User: The target is a thioredoxin-like fold domain-containing protein from unclassified Planctomycetota.

Target sequence: MTVAIFGKEDCQICKAARKKIAFFLGKWGLSGKVATKFYDMSTVDGMAEGAFHDVLEIPTTIIFAGEKSLARWEGKLPPSSELGAHLQNSLK

Starting minibinder: VTRRRLRELVERARREARAGELSARRMAMIADVFALMLSQIDPRAGRRYRRRKERFKRRGVTAERFLELLDFVLRAL

In silico complex, binder last:
Amino acid sequence: MTVAIFGKEDCQICKAARKKIAFFLGKWGLSGKVATKFYDMSTVDGMAEGAFHDVLEIPTTIIFAGEKSLARWEGKLPPSSELGAHLQNSLK
Amino acid sequence: VTRRRLRELVERARREARAGELSARRMAMIADVFALMLSQIDPRAGRRYRRRKERFKRRGVTAERFLELLDFVLRAL
Repeated sequence: MTVAIFGKEDCQICKAARKKIAFFLGKWGLSGKVATKFYDMSTVDGMAEGAFHDVLEIPTTIIFAGEKSLARWEGKLPPSSELGAHLQNSLK
Repeated sequence: VTRRRLRELVERARREARAGELSARRMAMIADVFALMLSQIDPRAGRRYRRRKERFKRRGVTAERFLELLDFVLRAL
């Protein structure tokens, strides 16, 4: 299970999203079970991955289980309750 | 950007298009990024590709036409 974050290094909302996700993964004891990955949309490689996932806004956060997309938030931080619903309940 | 990296992404796009996994919007977005990547590798090939990409968008974005566009990229690499 992976939490993918599409954004830019100089984007403050993107930085906040990364910090929030890391904090809640740690709080829920999931840091070793759920990977995080940052796709830098200021690079051509990051733009390519964004294109494959139809990313139009940053930050965009997507939860993947293998190749399947479980959840997606565009242009905002994922609410902690929704993050918990997907990450904690799916692993029960 | 390398020729190998772009080839890898083109092959991924081919697999997803053949599997019916790409919407017209995603195919158009991928086609646009490939113009940037190819232009970094070979500017002349990039200009030729852009003309084909614009024709592809004008004719209507379908998986079959997208696959033809991807073949152009592979031949240019």

Expert: All structures and binding outcomes here are predictions, with no measurements behind them.

User: What happens on changing the binder's arginine 5 to tyrosine and isoleucine 30 to valine?

Expert: Arg5, in helix 1, forms a salt bridge with target Asp45, while Ile30, in helix 2, rests against target Ala51 and Phe52. The mutant scores below the starting design, which remains the baseline. Both new residues keep those partners, but Tyr5 cannot pair charges and Val30 is smaller. Either could explain the drop.

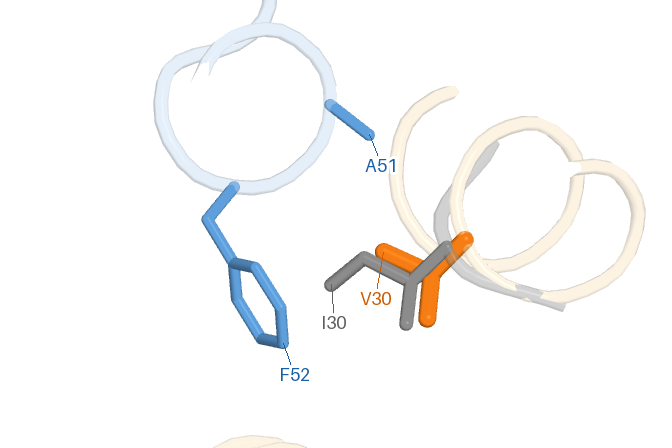
Isoleucine 30 to valine beside target Ala51 and Phe52, with the old side chain gray, the new one orange and target residues blue. Only one of the repeated predictions is pictured each time, with dashes for its possible hydrogen bonds; a bond that most other predictions lack is treated as absent in the text.

User: What about isoleucine 30 to glutamate?

Expert: Ile30 covers target Ala51 and Phe52. This edit is predicted to destabilize the complex greatly, leaving no reliable binding pose. Burying a charge against that nonpolar patch is probably costly.

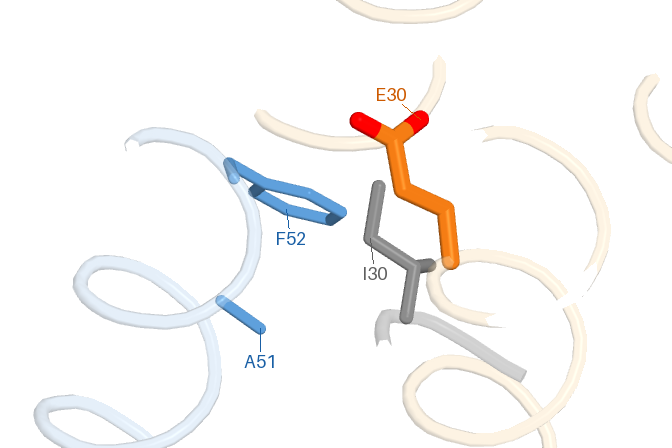
Isoleucine 30 to glutamate, near target Ala51 and Phe52.

User: And arginine 12 to glutamate?

Expert: From helix 1, Arg12 makes a salt bridge to target Glu49 and leans on target Phe52. The mutant scores far below the baseline. Its placement is uncertain, but reversing the charge likely turns attraction into repulsion.

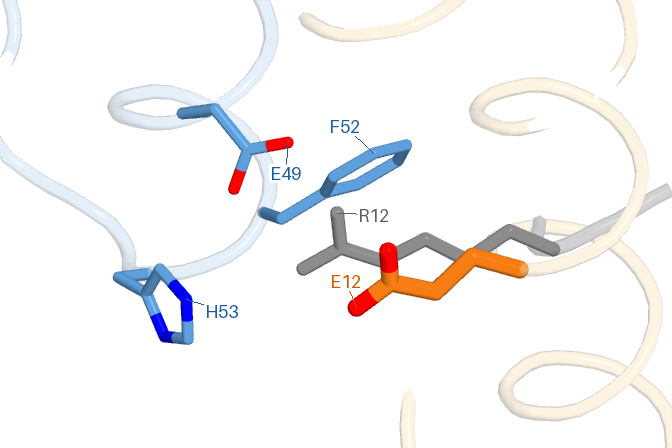
Arginine 12 to glutamate, with target Glu49, Phe52 and His53.

User: How about arginine 25 to lysine with valine 33 to tyrosine?

Expert: Both sit in helix 2, Arg25 pairing with target Asp54 and Val33 touching target Met47 and Ala48. Strong destabilization is predicted, with no dependable pose. Tyrosine may crowd the target's helix, or lysine may pair less well despite keeping the charge.

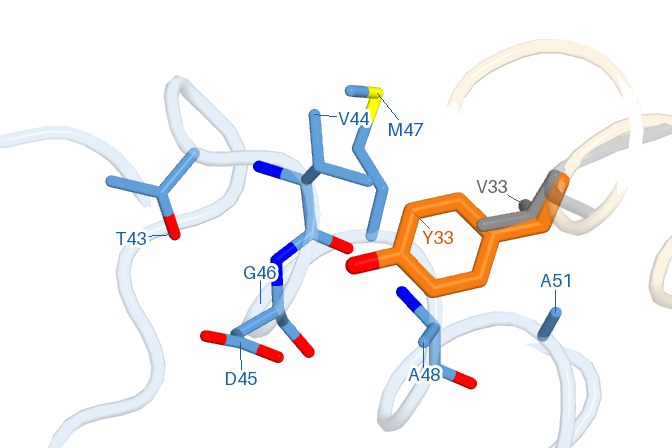
Valine 33 to tyrosine, overlaid on the baseline pose near target Met47 and Ala48.

User: What does alanine 13 to glutamate do?

Expert: Ala13, in helix 1, lies against target Phe52. The mutant scores far below the baseline and cannot be placed with confidence. A spot that suits a methyl group plausibly has trouble housing a longer, charged side chain.

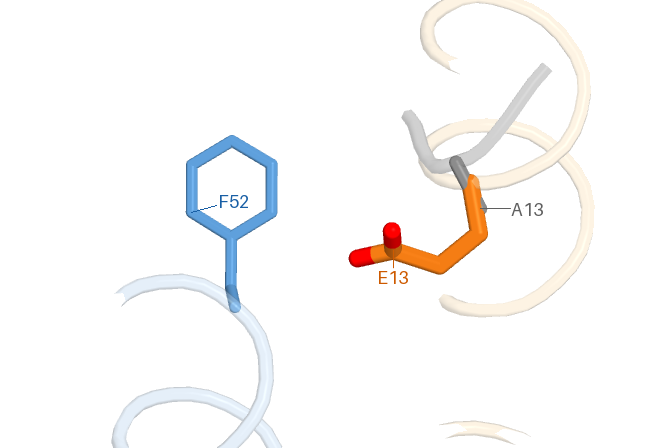
Alanine 13 to glutamate, beside target Phe52.

User: Suppose the edits are arginine 25 to glutamine, phenylalanine 34 to glutamate and leucine 36 to tyrosine?

Expert: Along helix 2, Arg25 bridges to target Asp54, Phe34 grazes target Phe52 and Leu36 meets target Met47. Together the edits are predicted to destabilize the complex severely, and the new contacts are unclear. Losing the charge pair could matter, as could disturbing the binder's own packing by replacing Phe34.

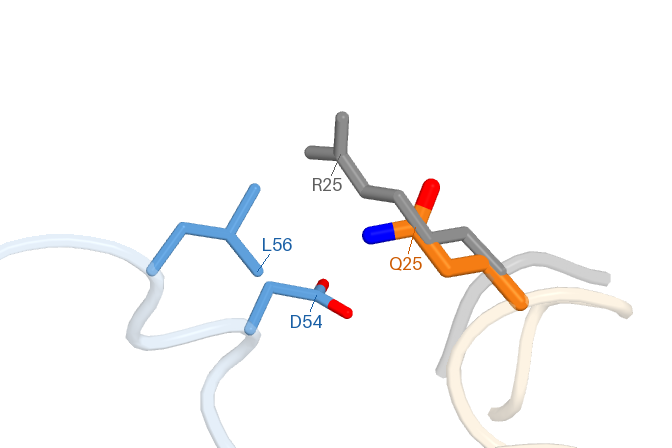
Arginine 25 to glutamine, with target Asp54 and Leu56.

User: What of arginine 12 to alanine, isoleucine 30 to valine and methionine 37 to isoleucine?

Expert: Arg12 engages target Glu49 and Phe52, Ile30 meets target Ala51 and Phe52, and Met37, in helix 2, touches target Val44. This mutant scores far below the baseline. No trustworthy pose emerges, perhaps because all three side chains lose reach and alanine cannot form the salt bridge.

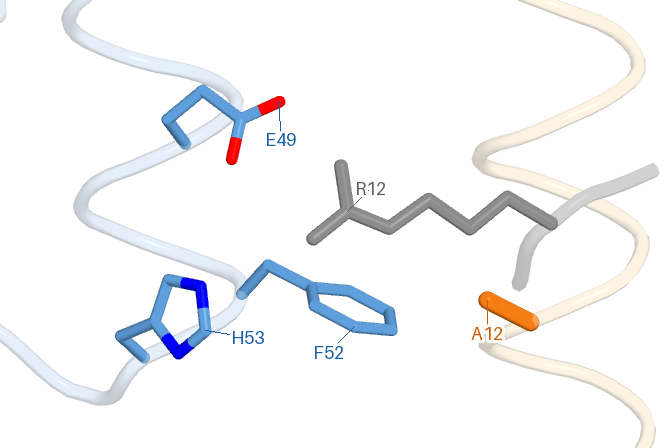
Arginine 12 to alanine, near target Glu49, Phe52 and His53.

User: And isoleucine 30 to tryptophan with valine 33 to phenylalanine?

Expert: Between them, Ile30 and Val33 cover the target's Met47, Ala48, Ala51 and Phe52. The prediction is a greatly destabilized complex of uncertain geometry. Two bulky aromatics a helical turn apart probably keep the binder from approaching the target's alanines closely.

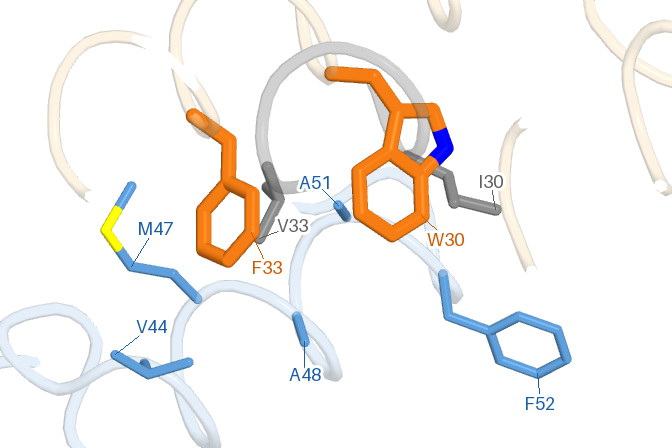
Isoleucine 30 to tryptophan and valine 33 to phenylalanine, with target Met47, Ala48, Ala51 and Phe52.

User: How do arginine 5 to lysine and arginine 26 to tyrosine fare?

Expert: Arg5 pairs with target Asp45. Arg26, in helix 2, hydrogen-bonds to the backbone of target Phe52 and touches target Asp54. The mutant scores far below the baseline, without a credible pose. A rigid ring may fit poorly at position 26, though the lysine could also contribute.

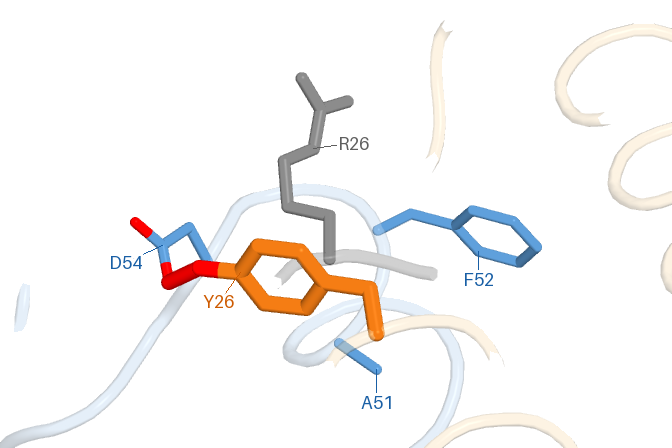
Arginine 26 to tyrosine, beside target Ala51, Phe52 and Asp54.

User: What about arginine 5 to phenylalanine, alanine 13 to proline and glutamine 40 to arginine?

Expert: Arg5 bridges to target Asp45, Ala13 meets target Phe52, and Gln40, in helix 2, just brushes target Val44. These edits are predicted to destabilize the complex sharply. The contacts are unresolved, but proline likely disrupts helix 1, and phenylalanine offers no charge for the salt bridge.

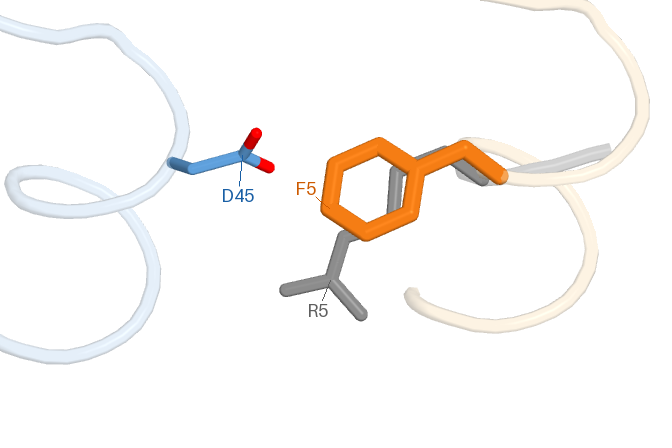
Arginine 5 to phenylalanine, overlaid on the baseline pose beside target Asp45.

User: And arginine 25 to phenylalanine?

Expert: Arg25 forms the salt bridge to target Asp54. The mutant scores below the baseline. Phe25 settles against target Leu56 instead, and binder Met29 loses contact with target Asp54. Elsewhere, binder Arg5 gains a salt bridge to target Glu49, and binder Arg12 a hydrogen bond to target His53. These gains apparently fail to offset the losses.

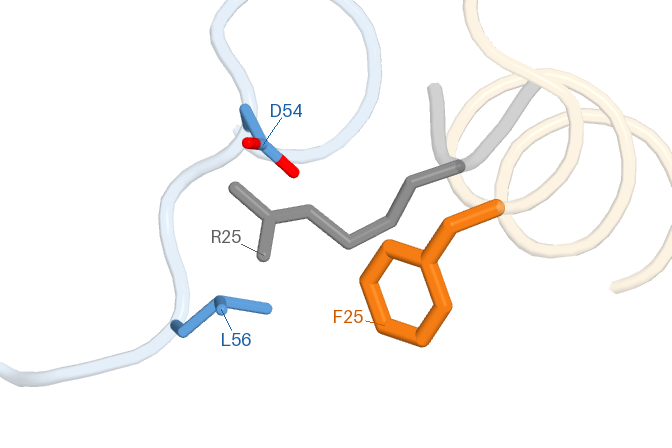
Arginine 25 to phenylalanine, with target Asp54 and Leu56.

User: What comes of arginine 5 to asparagine with arginine 26 to isoleucine?

Expert: Arg5 pairs with target Asp45, while Arg26 contacts the target's Asp54 and Phe52 backbone. This mutant scores above the baseline and replaces it. Asn5 hydrogen-bonds to target Asp45, and Ile26 still touches target Asp54 but gives up the backbone bond. The contacts do not explain the gain.

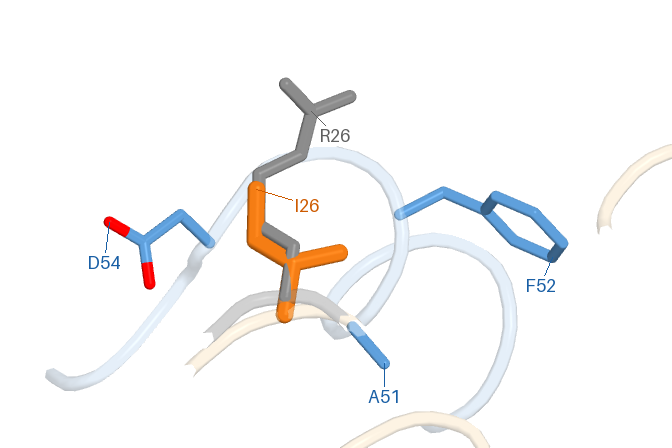
Arginine 26 to isoleucine, near target Ala51, Phe52 and Asp54.

User: From there, what about arginine 12 to methionine and glutamate 16 to methionine?

Expert: Both helix 1 residues flank target Phe52, and Arg12 also pairs with target Glu49. The edits are predicted to destabilize the complex heavily, leaving its arrangement in doubt. Methionine could suit an aromatic neighbor, but presumably cannot make up for the salt bridge.

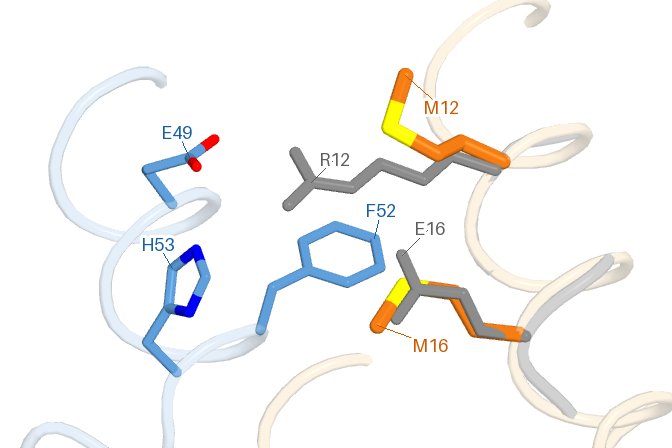
Arginine 12 and glutamate 16 to methionine, overlaid on the baseline pose with target Glu49, Phe52 and His53.

User: And leucine 9 to phenylalanine, arginine 12 to leucine and arginine 25 to leucine?

Expert: Leu9, in helix 1, skims target Ala48 and Phe52. Arg12 engages target Glu49 and Phe52, and Arg25 target Asp54. The mutant scores far below the baseline and has no convincing pose. Removing two salt bridges is a likely cause, possibly with crowding from Phe9.

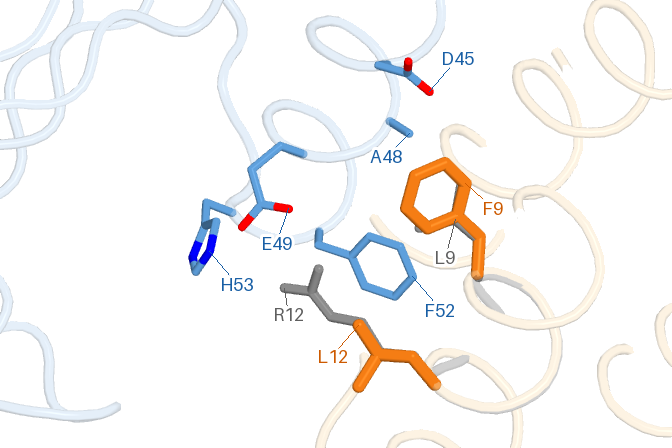
Leucine 9 to phenylalanine and arginine 12 to leucine, overlaid on the baseline pose near target Ala48, Glu49 and Phe52.

User: How about valine 1 to isoleucine, glutamate 16 to lysine and methionine 29 to alanine?

Expert: Val1, in the opening loop, grazes target Val44, and Glu16 touches target Phe52. Met29, in helix 2, spans target Ala51, Asp54 and Leu56. The combination scores below the baseline. Ile1 makes fuller contact and Lys16 keeps its partner, but Ala29 hardly reaches target Ala51, and binder Asn5 loses its hydrogen bond to target Asp45. The missing methionine packing may be the main cost.

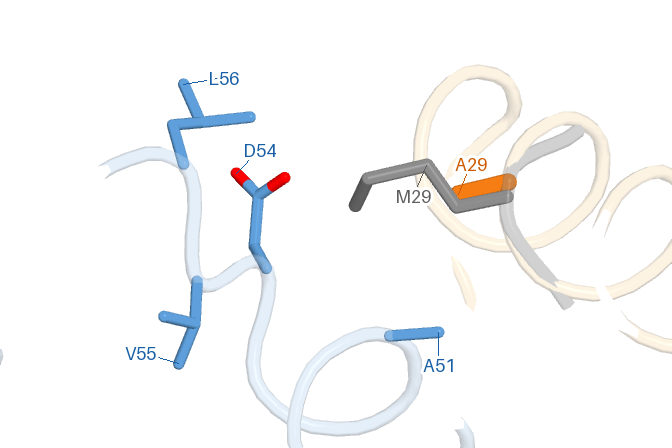
Methionine 29 to alanine, with target Ala51, Asp54 and Leu56.

User: What about valine 1 to tryptophan with methionine 29 to isoleucine?

Expert: Val1 has only a glancing contact with target Val44, whereas Met29 lies across target Ala51, Asp54 and Leu56. A large destabilization is predicted, with no reliable placement. Branched isoleucine may lack methionine's flexible reach, although the tryptophan cannot be ruled out.

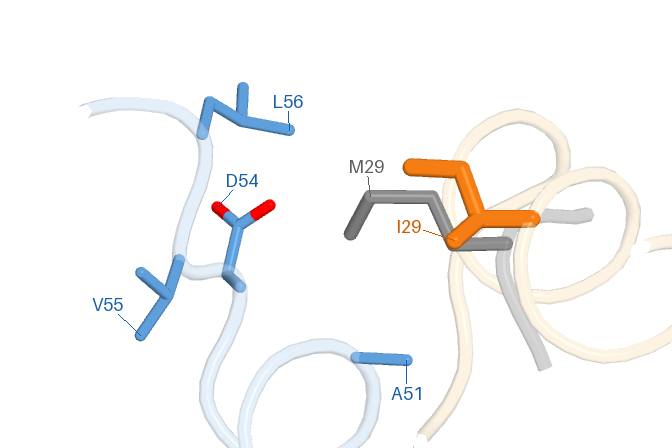
Methionine 29 to isoleucine, near target Ala51, Asp54 and Leu56.

User: And arginine 25 to tyrosine?

Expert: Arg25 still pairs with target Asp54. The mutant scores far below the baseline, and its pose is uncertain. As with phenylalanine, losing the charge probably hurts, though the contacts do not show why this drop is larger.

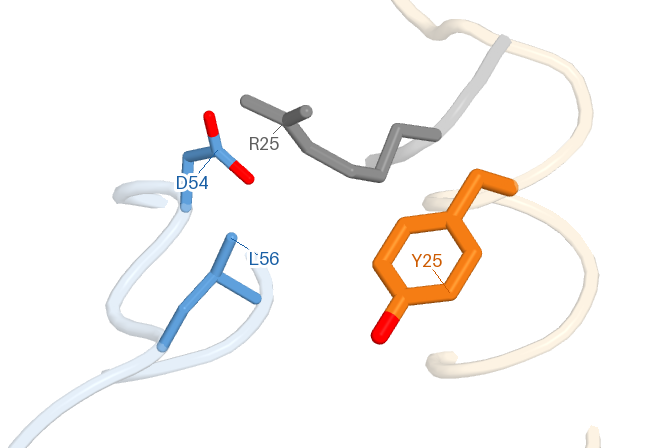
Arginine 25 to tyrosine, beside target Asp54 and Leu56.

User: What does asparagine 5 to arginine do?

Expert: Asn5 hydrogen-bonds to target Asp45. The edit is predicted to stabilize the complex and joins the baseline. The salt bridge returns, and binder Leu36 and Gln40 now press against target Val44. A charged partner likely suits the aspartate better. Only Ile26 now differs from the start, so the earlier gain appears to come from that edit.

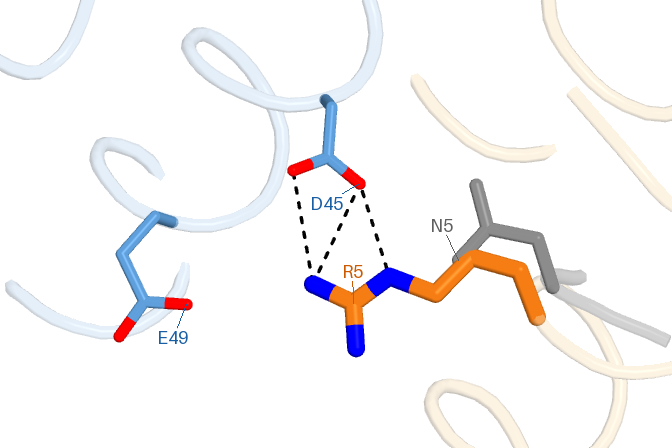
Asparagine 5 to arginine, with target Asp45 and Glu49.

User: How about leucine 9 to isoleucine, isoleucine 26 to glutamine and lysine 57 to leucine?

Expert: Leu9 lightly brushes target Asp45, Ala48 and Phe52, and Ile26 touches target Asp54. Lys57, in helix 3, has no lasting target contact. The mutant scores above the baseline, and all three edits are kept. Ile9 nestles against target Ala48 and Phe52. Gln26 keeps the contact with target Asp54 and restores the hydrogen bond to the target's Phe52 backbone, while Leu57 stays off the interface. The added packing and bond plausibly help, but no edit can be credited alone.

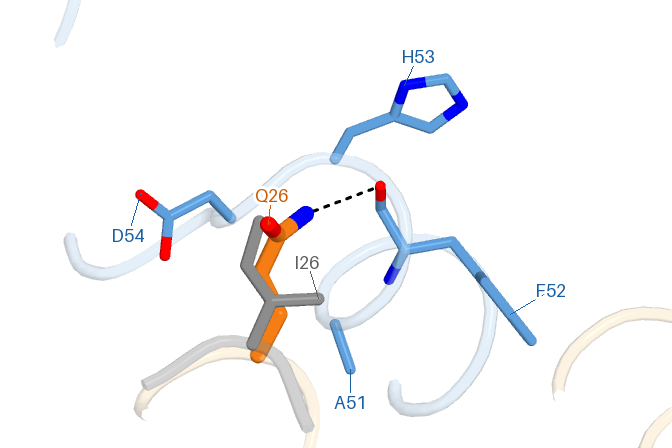
Isoleucine 26 to glutamine, with target Ala51, Phe52, His53 and Asp54.

User: Which design is best overall?

Expert: That latest baseline, which scores far above the start. Its net edits are leucine 9 to isoleucine, arginine 26 to glutamine and lysine 57 to leucine.

Final sequence: VTRRRLREIVERARREARAGELSARQMAMIADVFALMLSQIDPRAGRRYRRRKERFLRRGVTAERFLELLDFVLRAL

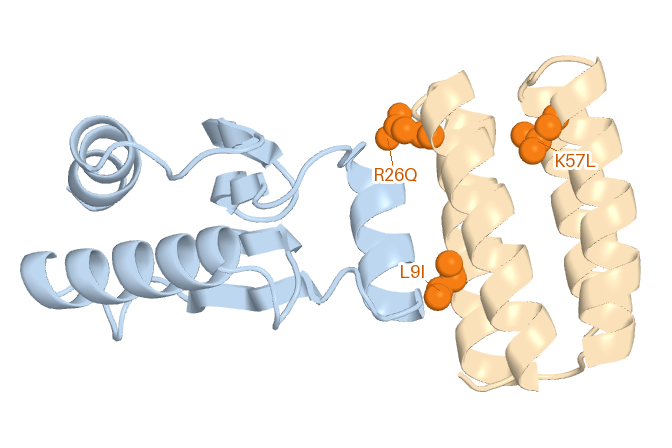
The final complex, with the target pale blue, the binder pale orange and side chains that differ from the start as orange spheres.

User: What does this target want from a binder?

Expert: The predictions favor two helices that cover its nonpolar patch and pair with the surrounding acids. Binder Arg5, Arg12 and Arg25 supply salt bridges to target Asp45, Glu49 and Asp54, respectively.

Target Phe52 is the hub, surrounded by the binder's aliphatic Ile9 and Ile30, small Ala13, and the longer Arg12 and Glu16. Flexible binder Met29 reaches target Ala51 and Leu56, compact binder Val33 fits against target Met47 and Ala48, and binder Leu36, Met37 and Gln40 cover target Val44. Binder position 26 needs no charge: isoleucine is favored over arginine, and the best design uses glutamine to bond with the target's backbone.

The predictions disfavor acids at binder positions 12, 13 and 30, and aromatics at 25. Less certainly, because those edits come in combinations, they also argue against neutral residues at 12, proline at 13, shorter side chains at 29, and bulky rings at 5, 26, 30 or 33.